Side chain substitutions in a nanobody against a Leptospiraceae NUDIX hydrolase

The starting design is a nanobody (VHH) that sits with all three CDRs against a NUDIX hydrolase from a Leptospiraceae bacterium, covering some strands and a neighboring loop. The structures and binding effects here all come from a model, and experiments might show otherwise.

Target sequence, possibly one domain of the protein: MAPGFFQITLKVFLVNADRDLLVLRDAKQQCGDLPGGRLDPGEIYQPFTRSIERELREELGTRWKYRLIDTQQPCFVFPHFIQESDSEALGLAFRAEYLSGDLTLSDEHDRMEWVSLSDYDPRGYFPAYLVDAVLEFQKSYASGLRNGYEAD

Starting nanobody: QVQLVESGGGLVQTGDSLRLSCAASGRTSNIDFMGWFRQAPGKERELVAAISWFNGYPYYADFAKGRFTISRDNAKNMLYLRMSSLKPEDTAVYYCAATESFNILSLSRGKSYWGQGTQVTVSS

Here is the predicted structure of the unmutated complex.
């Protein structure tokens, strides 16, 4: 049985000091999206930080400051089936902190909004695979903010 | 520049059903969520139900679950609320609202457009 071929996609959960998440609108599909995208050829052989920085620069511009968090490993991973290309991808979730500056959208996204992590409901806006990813991030972020010792 | 006009209110008896309609006009292409709110005399305006204009995902207040159904017709820019098993506690002015935000909470907390309201009165 031959090995499967899978694309890798990076998604960045960008959070500001008010604990809001940056949400984008995909310009073509008019649905919710997060900063990030698929790895370019050859990028699997470099630290993921280089690919994350490329995506952030391409999609949000260069007139802002951020900090990447725990870049040695993703916060979590998630499956994604890409219907347009009939292909499977593994999504890698990374966290970043917004520090300052002006975000400038590329042609890939036509709107952006900061939404509160504590009470945002992604189900009315994001495609199904990102709904699950956003919900997982909200759960994991709330646990981490309480000194990492929230027992449930 | 979005205008919302509600209709379908009136006087009904306990246990009856009623269907509210809201027509949206003007620059409607950027509407992301629409919803129904209600306000009884002396009370704060409260969400009844909302719906995503993108994928039709509905949101309901607890008191509305099982009794009320929100729906939409994007082609006609119409929002509907079917209310069944009505009770005197449902007596209120019902308002249609719309937001150009992809956060549903902006219907109540952010920039939103509102209709003038339609009275629903449920007698015992």
């Amino acid at each position: 049985m031959a090995p499967g071929f899978f694309q890798i996609t990076l998604k960045v959960f960008l959070v500001n000091a008010d604990r809001d998440l940056l949400v984008l609108r995909d310009a073509k599909q008019q649905c919710g999206d997060l900063p990030g995208g698929r790895l370019d050829p050859g990028e699997i052989y470099q630290p993921f930080t280089r690919s994350i920085e490329r995506e952030l620069r391409e999609e949000l511009g260069t007139r802002w400051k951020y900090r990447l968090i725990d870049t040695q490993q993703p916060c979590f991973v998630f499956p994604h089936f890409i219907q347009e290309s009939d292909s499977e991808a593994l999504g890698l979730a990374f966290r970043a902190e917004y520090l300052s500056g002006d975000l400038t959208l590329s042609d890939e996204h036509d709107r952006m909004e900061w939404v509160s992590l504590s009470d945002y409901d992604p189900r009315g806006y994001f495609p199904a695979y990102l709904v699950d990813a956003v919900l997982e991030f909200q759960k994991s972020y709330a646990s981490g903010l309480r000194n990492g010792y929230e027992a449930d | 520049q979005v205008q919302l006009v509600e209709s379908g209110g009136g006087l009904v008896q306990t246990g009856d059903s009623l269907r509210l309609s809201c027509a949206a006009s003007g620059r409607t292409s950027n509407i992301d969520f629409m919803g129904w709110f209600r306000q009884a005399p002396g009370k704060e305006r409260e969400l009844v139900a909302a719906i995503s204009w993108f994928n039709g995902y509905p949101y309901y207040a607890d008191f509305a679950k099982g009794r009320f159904t929100i729906s939409r017709d994007n082609a006609k820019n119409m929002l509907y609320l079917r209310m069944s098993s009505l009770k005197p506690e449902d007596t209120a002015v019902y308002y249609c609202a719309a937001t150009e935000s992809f956060n549903i909470l902006s219907l109540s907390r952010g920039k939103s457009y509102w209709g003038q309201g339609t009275q629903v009165t449920v007698s015992s």

Numbering runs sequentially along each chain, without an antibody scheme. CDR1 reaches the target's R25, R111 and G124. CDR2 lies mostly along the target loop around D121 to Y125, while CDR3 meets the strands at V23 and R111 to V115, plus D119 and Y120 in that loop. Each step makes one substitution in the binder and is compared with the parent sequence, meaning the best design so far.

Step 1 is R109K in CDR3, where the arginine forms a salt bridge with the target's D119. Flag on R109K: possible no-op for predicted affinity. The lysine keeps the charge but finds no lasting contact, and the binder's Y57 comes off target G124. The salt bridge looks dispensable, and the parent sequence stands.

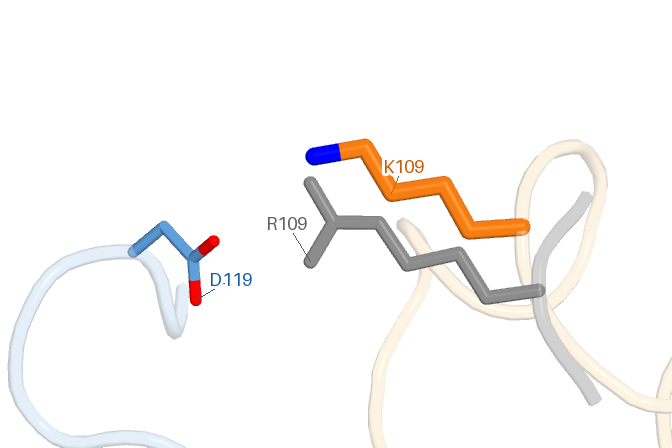
R109K near target D119, with the old side chain in gray, the new one in orange and target residues in blue. Here and below, any dashes link polar atoms that lie close in one sampled model; the discussion ignores those that don't recur across predictions.

Step 2, L105I, alters a CDR3 leucine that rests against the same D119. The predicted binding verdict is steady. The isoleucine makes no consistent contact and the binder's R109 loses its salt bridge, again suggesting that D119 contributes little. The leucine stays.

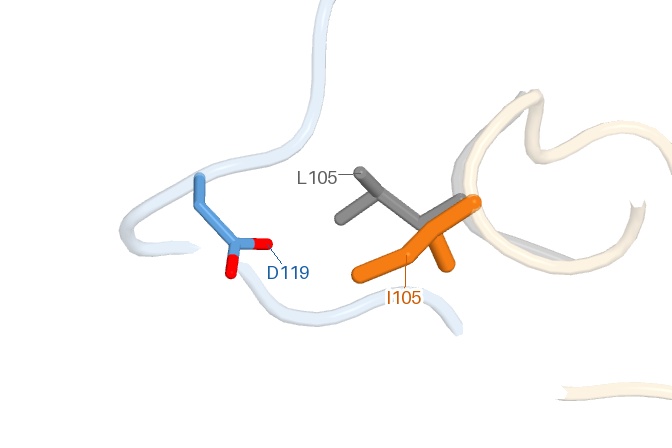
L105I beside target D119.

Step 3 is F33P in CDR1, replacing a ring that lies on target G124. The change is predicted to hurt binding badly, and no reliable pose emerges. Glycine leaves its backbone open for a flat ring to cover. Proline probably gives up that cover and, lacking a backbone NH, may also disturb the nanobody's local fold.

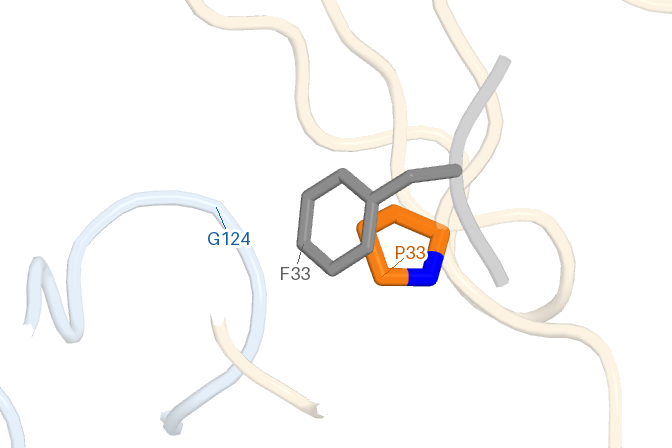
F33P with target G124.

Step 4 is F102D. This CDR3 phenylalanine packs against the target's V23, R111, M112, E113 and Y125, and its backbone hydrogen bonds to E113. Flag on F102D: a large predicted affinity loss. The model cannot place the variant with confidence. A short carboxylate presumably fills little of the ring's space and is costly to bury near E113.

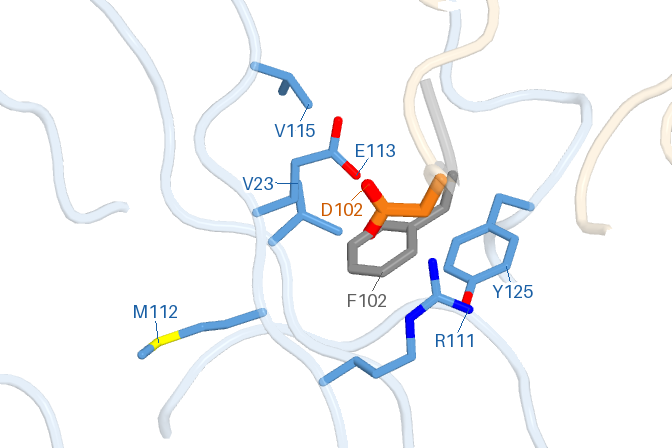
F102D laid onto the parent pose, among target V23, R111, M112, E113, V115 and Y125.

Step 5, N103R, moves one position along, to an asparagine that touches target V115 and Y120. The computed verdict is much worsened binding, with no dependable pose. My inference is that a long, charged side chain does not fit where CDR3 runs close to the target.

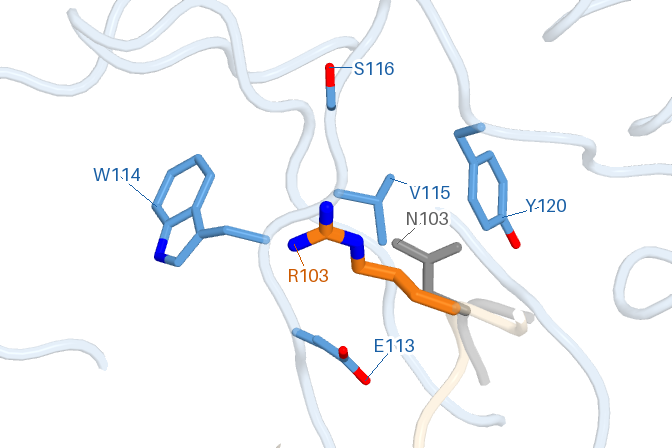
N103R near target E113, V115 and Y120.

Step 6 is F54P in CDR2, whose ring contacts target C31 and Y125. The change is expected to hurt binding severely, and the model settles on no convincing complex. Lost aromatic packing and a constrained CDR2 backbone are both plausible causes, and proline cannot separate them.

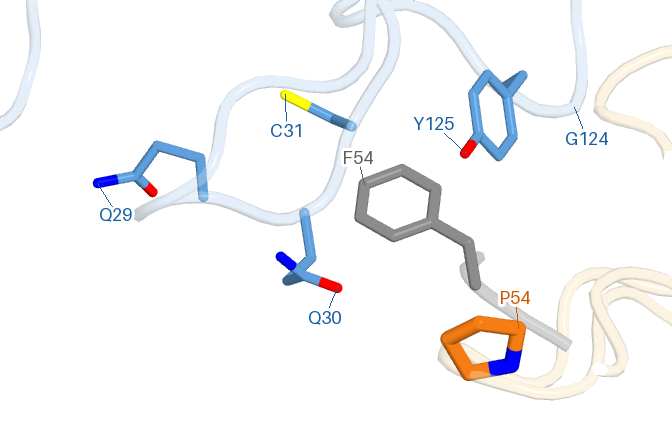
F54P beside target C31, G124 and Y125.

Step 7 is S52T. The CDR2 serine sits against target G124 and hydrogen bonds to its backbone. Flag on S52T: probably no effect on modelled affinity. Threonine keeps both interactions while its binder neighbors adjust: D32 and F33 now touch target Y125, F33 and N55 stop packing on G124, and N55 moves its hydrogen bond from the backbone of R123 to that of G124. The retained hydroxyl probably explains the tolerance. The serine stays.

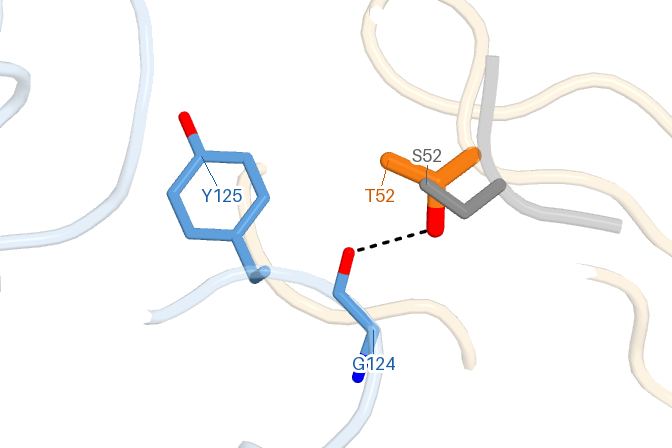
S52T with target G124 and Y125.

Step 8, E100N, changes a CDR3 residue that hydrogen bonds to target R111 through its own backbone. Predicted binding holds steady. Asparagine keeps that bond, as one would expect when the side chain is not involved. The binder's D32 loses its salt bridge to target R25 and F54 leaves target C31, at no evident net cost. The parent sequence is unchanged.

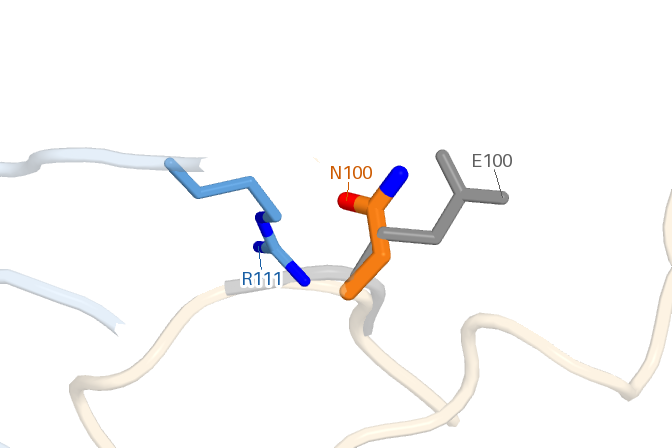
E100N next to target R111.

Step 9 is D32N in CDR1, where the aspartate forms salt bridges with target R25 and R111. The change is predicted to help binding. The asparagine gives up those bridges and packs on target Y125. A neutral amide may be cheaper to strip of water at this spot than a carboxylate, whose exposed salt bridges might not repay that cost. D32N joins the parent sequence.

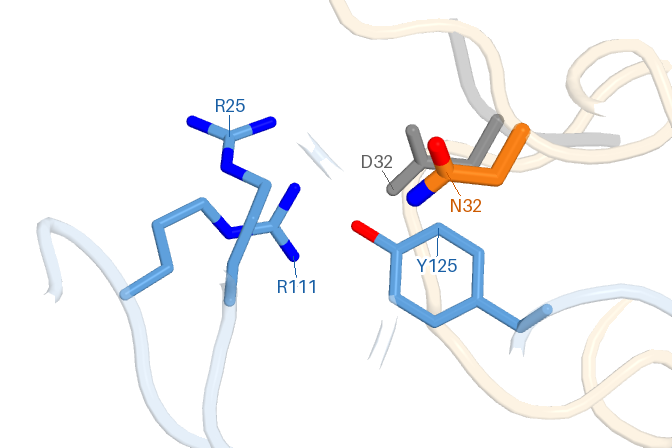
D32N among target R25, R111 and Y125.

Step 10, R109V, returns to the binder arginine paired with target D119. Flag on R109V: a major predicted affinity loss, with no trustworthy pose. Since lysine loses the salt bridge harmlessly, the bridge alone is an unlikely explanation. The position may need a long or positive side chain, or beta-branched valine may distort CDR3.

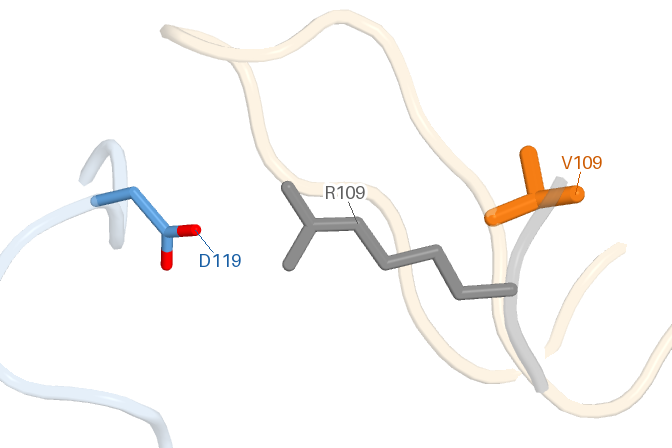
R109V laid onto the parent pose near target D119.

Step 11 is E100D, shortening the residue whose backbone bonds to target R111. The modelled verdict is steady binding. The bond persists, and with glutamate, asparagine and aspartate all comparable, neither length nor charge seems to matter much within this group. The glutamate stays.

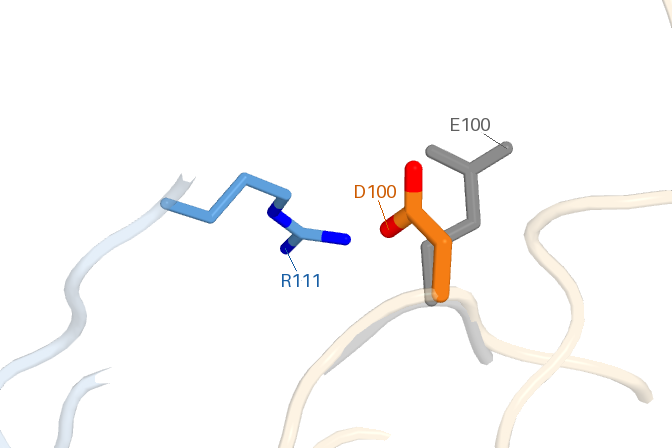
E100D next to target R111.

Step 12 is Y59N. This CDR2 tyrosine leans on target D121 and hydrogen bonds to the backbone of G124. The change is predicted to hurt binding. Asparagine only grazes D121 and loses the hydrogen bond, probably because it is too short to span the gap.

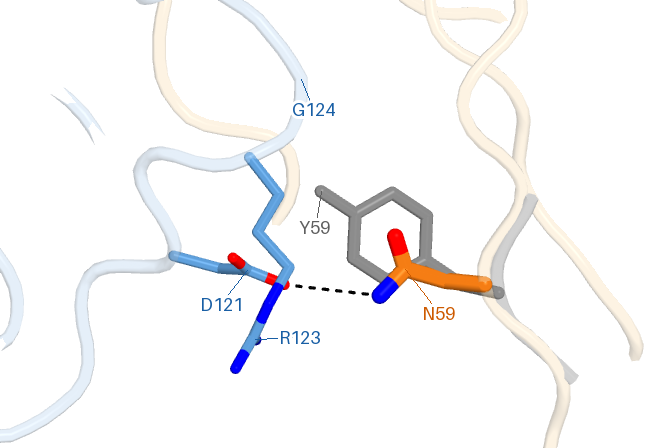
Y59N facing target D121, R123 and G124.

Step 13 is N103G, at a CDR3 asparagine that in the current parent sequence packs on target Y120. Flag on N103G: a large predicted affinity gain. Glycine hardly touches Y120, but the binder's F102 next door gains contact with target L24. Removing the side chain may relieve crowding or free the backbone so that the ring seats better, which also fits the poor result with arginine. N103G is carried forward alongside D32N.

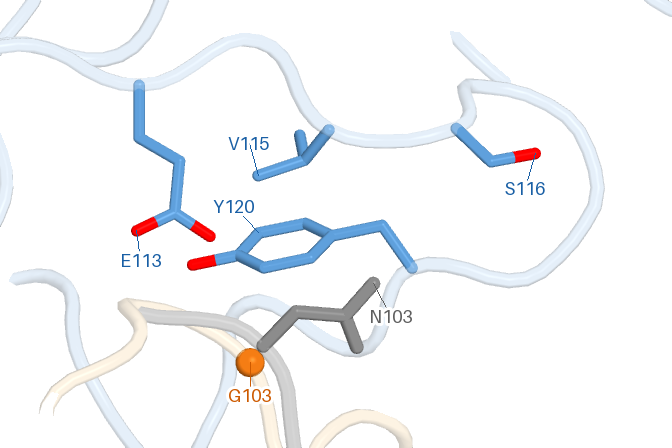
N103G near target E113, V115, S116 and Y120.

Step 14 is F102I. The ring now contacts target V23, L24, R25, R111, M112, E113 and Y125, with backbone hydrogen bonds to E113 and Y120. The predicted verdict is greatly worsened binding. Isoleucine retains only the V23, E113 and Y125 packing and the bond to E113. Elsewhere the binder's N30 loses a hydrogen bond to target R25 and F33 leaves G124, while Y57 gains packing on G124 and Y59 a bond to the D121 backbone. Taken with aspartate, this suggests the site needs the ring's size and shape as well as its hydrophobicity.

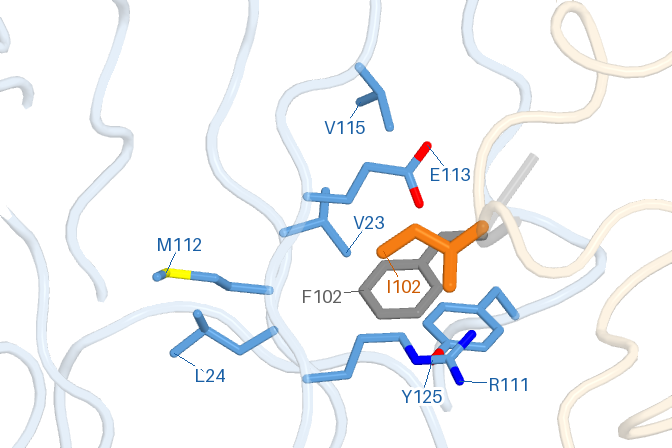
F102I among target V23, L24, R111, M112, E113 and Y125.

Step 15, Y59T, revisits the tyrosine that reaches target D121 and the G124 backbone. The change is expected to hurt binding. Threonine holds no stable contact, and the binder's Y57 settling on G124 does not make up for it. As with asparagine, a short polar side chain seems to lack the reach.

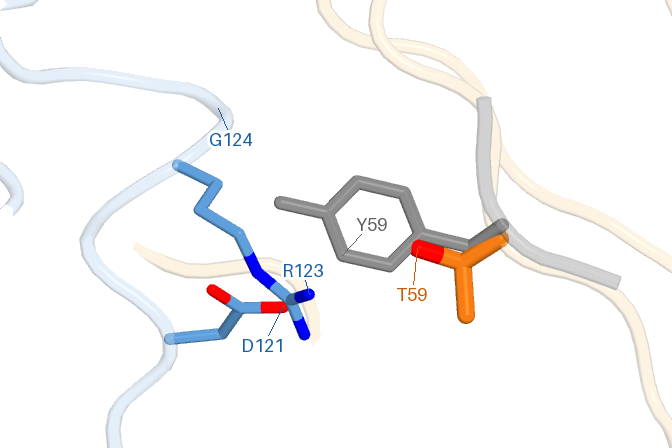
Y59T facing target D121, R123 and G124.

Step 16 is N55Y. The CDR2 asparagine hydrogen bonds to the backbone of target R123 and lies against G124. Flag on N55Y: a steep drop in predicted affinity. No credible pose results, so I can only infer that tyrosine is too bulky for this close approach and cannot copy the amide's bond.

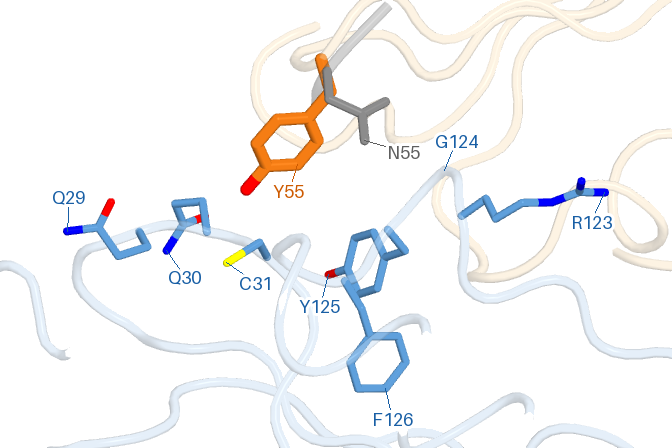
N55Y laid onto the parent pose near target C31, R123, G124 and Y125.

Step 17 is Y57L, at a CDR2 tyrosine that both packs against and hydrogen bonds to target R123. The computed verdict is much worsened binding, and the placement becomes uncertain. Leucine has neither a hydroxyl nor an aromatic face to offer the arginine, and either loss could be responsible.

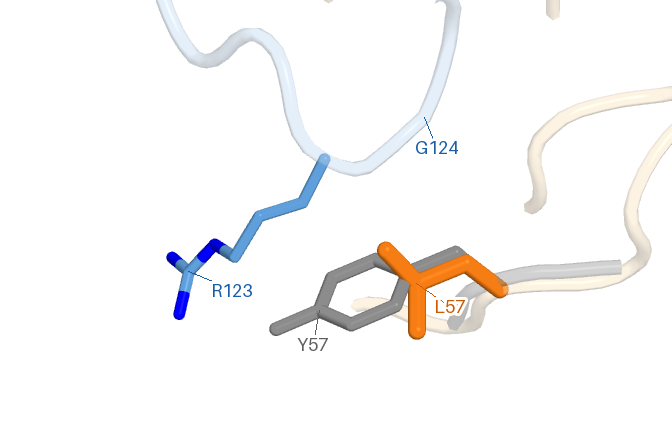
Y57L laid onto the parent pose beside target R123 and G124.

Step 18 is I104N, at a CDR3 isoleucine with no persistent target contact. The change is predicted to hurt binding heavily. Asparagine brushes target D119 and D121, while the binder's F102 loses its L24 packing and its backbone bond to Y120, and N30 loses its bond to R25. The binder's R109 picks up a salt bridge to target D20 and a bond to the W114 backbone, and Y57 touches G124. These shifts suggest that the isoleucine supports the shape of CDR3, though the contacts do not establish it.

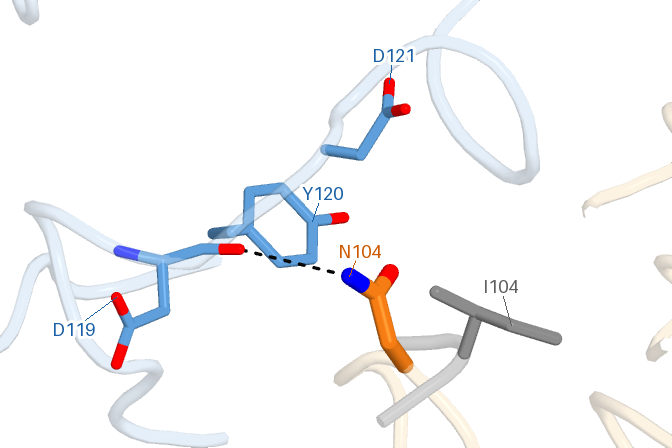
I104N near target D119, Y120 and D121.

The best design overall is D32N/N103G, which has a confidently modelled interface and is predicted to bind far better than the start.

Final nanobody: QVQLVESGGGLVQTGDSLRLSCAASGRTSNINFMGWFRQAPGKERELVAAISWFNGYPYYADFAKGRFTISRDNAKNMLYLRMSSLKPEDTAVYYCAATESFGILSLSRGKSYWGQGTQVTVSS

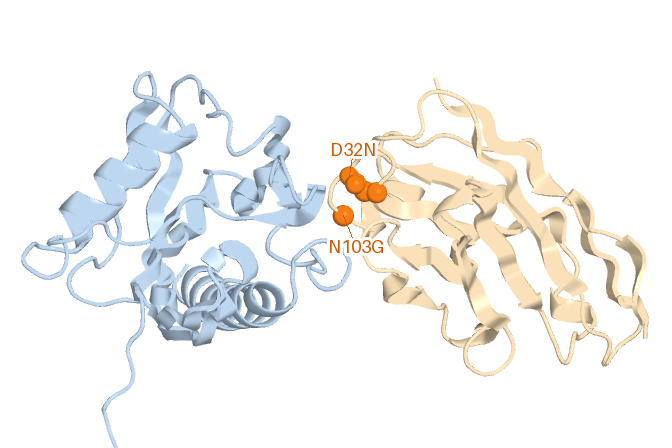
The final complex, with the target in pale blue, the binder in pale orange and the D32N/N103G positions as orange spheres.

For this target, the predictions favor a binder with a large aromatic at 102, seated against the target's V23 to R25, R111 to E113 and Y125. They favor glycine beside it at 103, hydrophobic isoleucine at 104, and neutral asparagine over aspartate at 32. Along the target's D121 to Y125 loop, they favor tyrosines at binder positions 57 and 59, a compact amide at 55 and a small hydroxyl side chain at 52. Phenylalanines at 33 and 54 are worth keeping, although only proline is tested against them.

Binder positions 100 and 105 tolerate the similar residues tried, and 109 accepts arginine or lysine. The predictions argue against bulk at 55 or 103, smaller side chains at 57, 59 or 102, proline at 33 or 54, asparagine at 104 and valine at 109. Overall they favor close packing and hydrogen bonds involving backbone atoms over the salt bridges on offer here.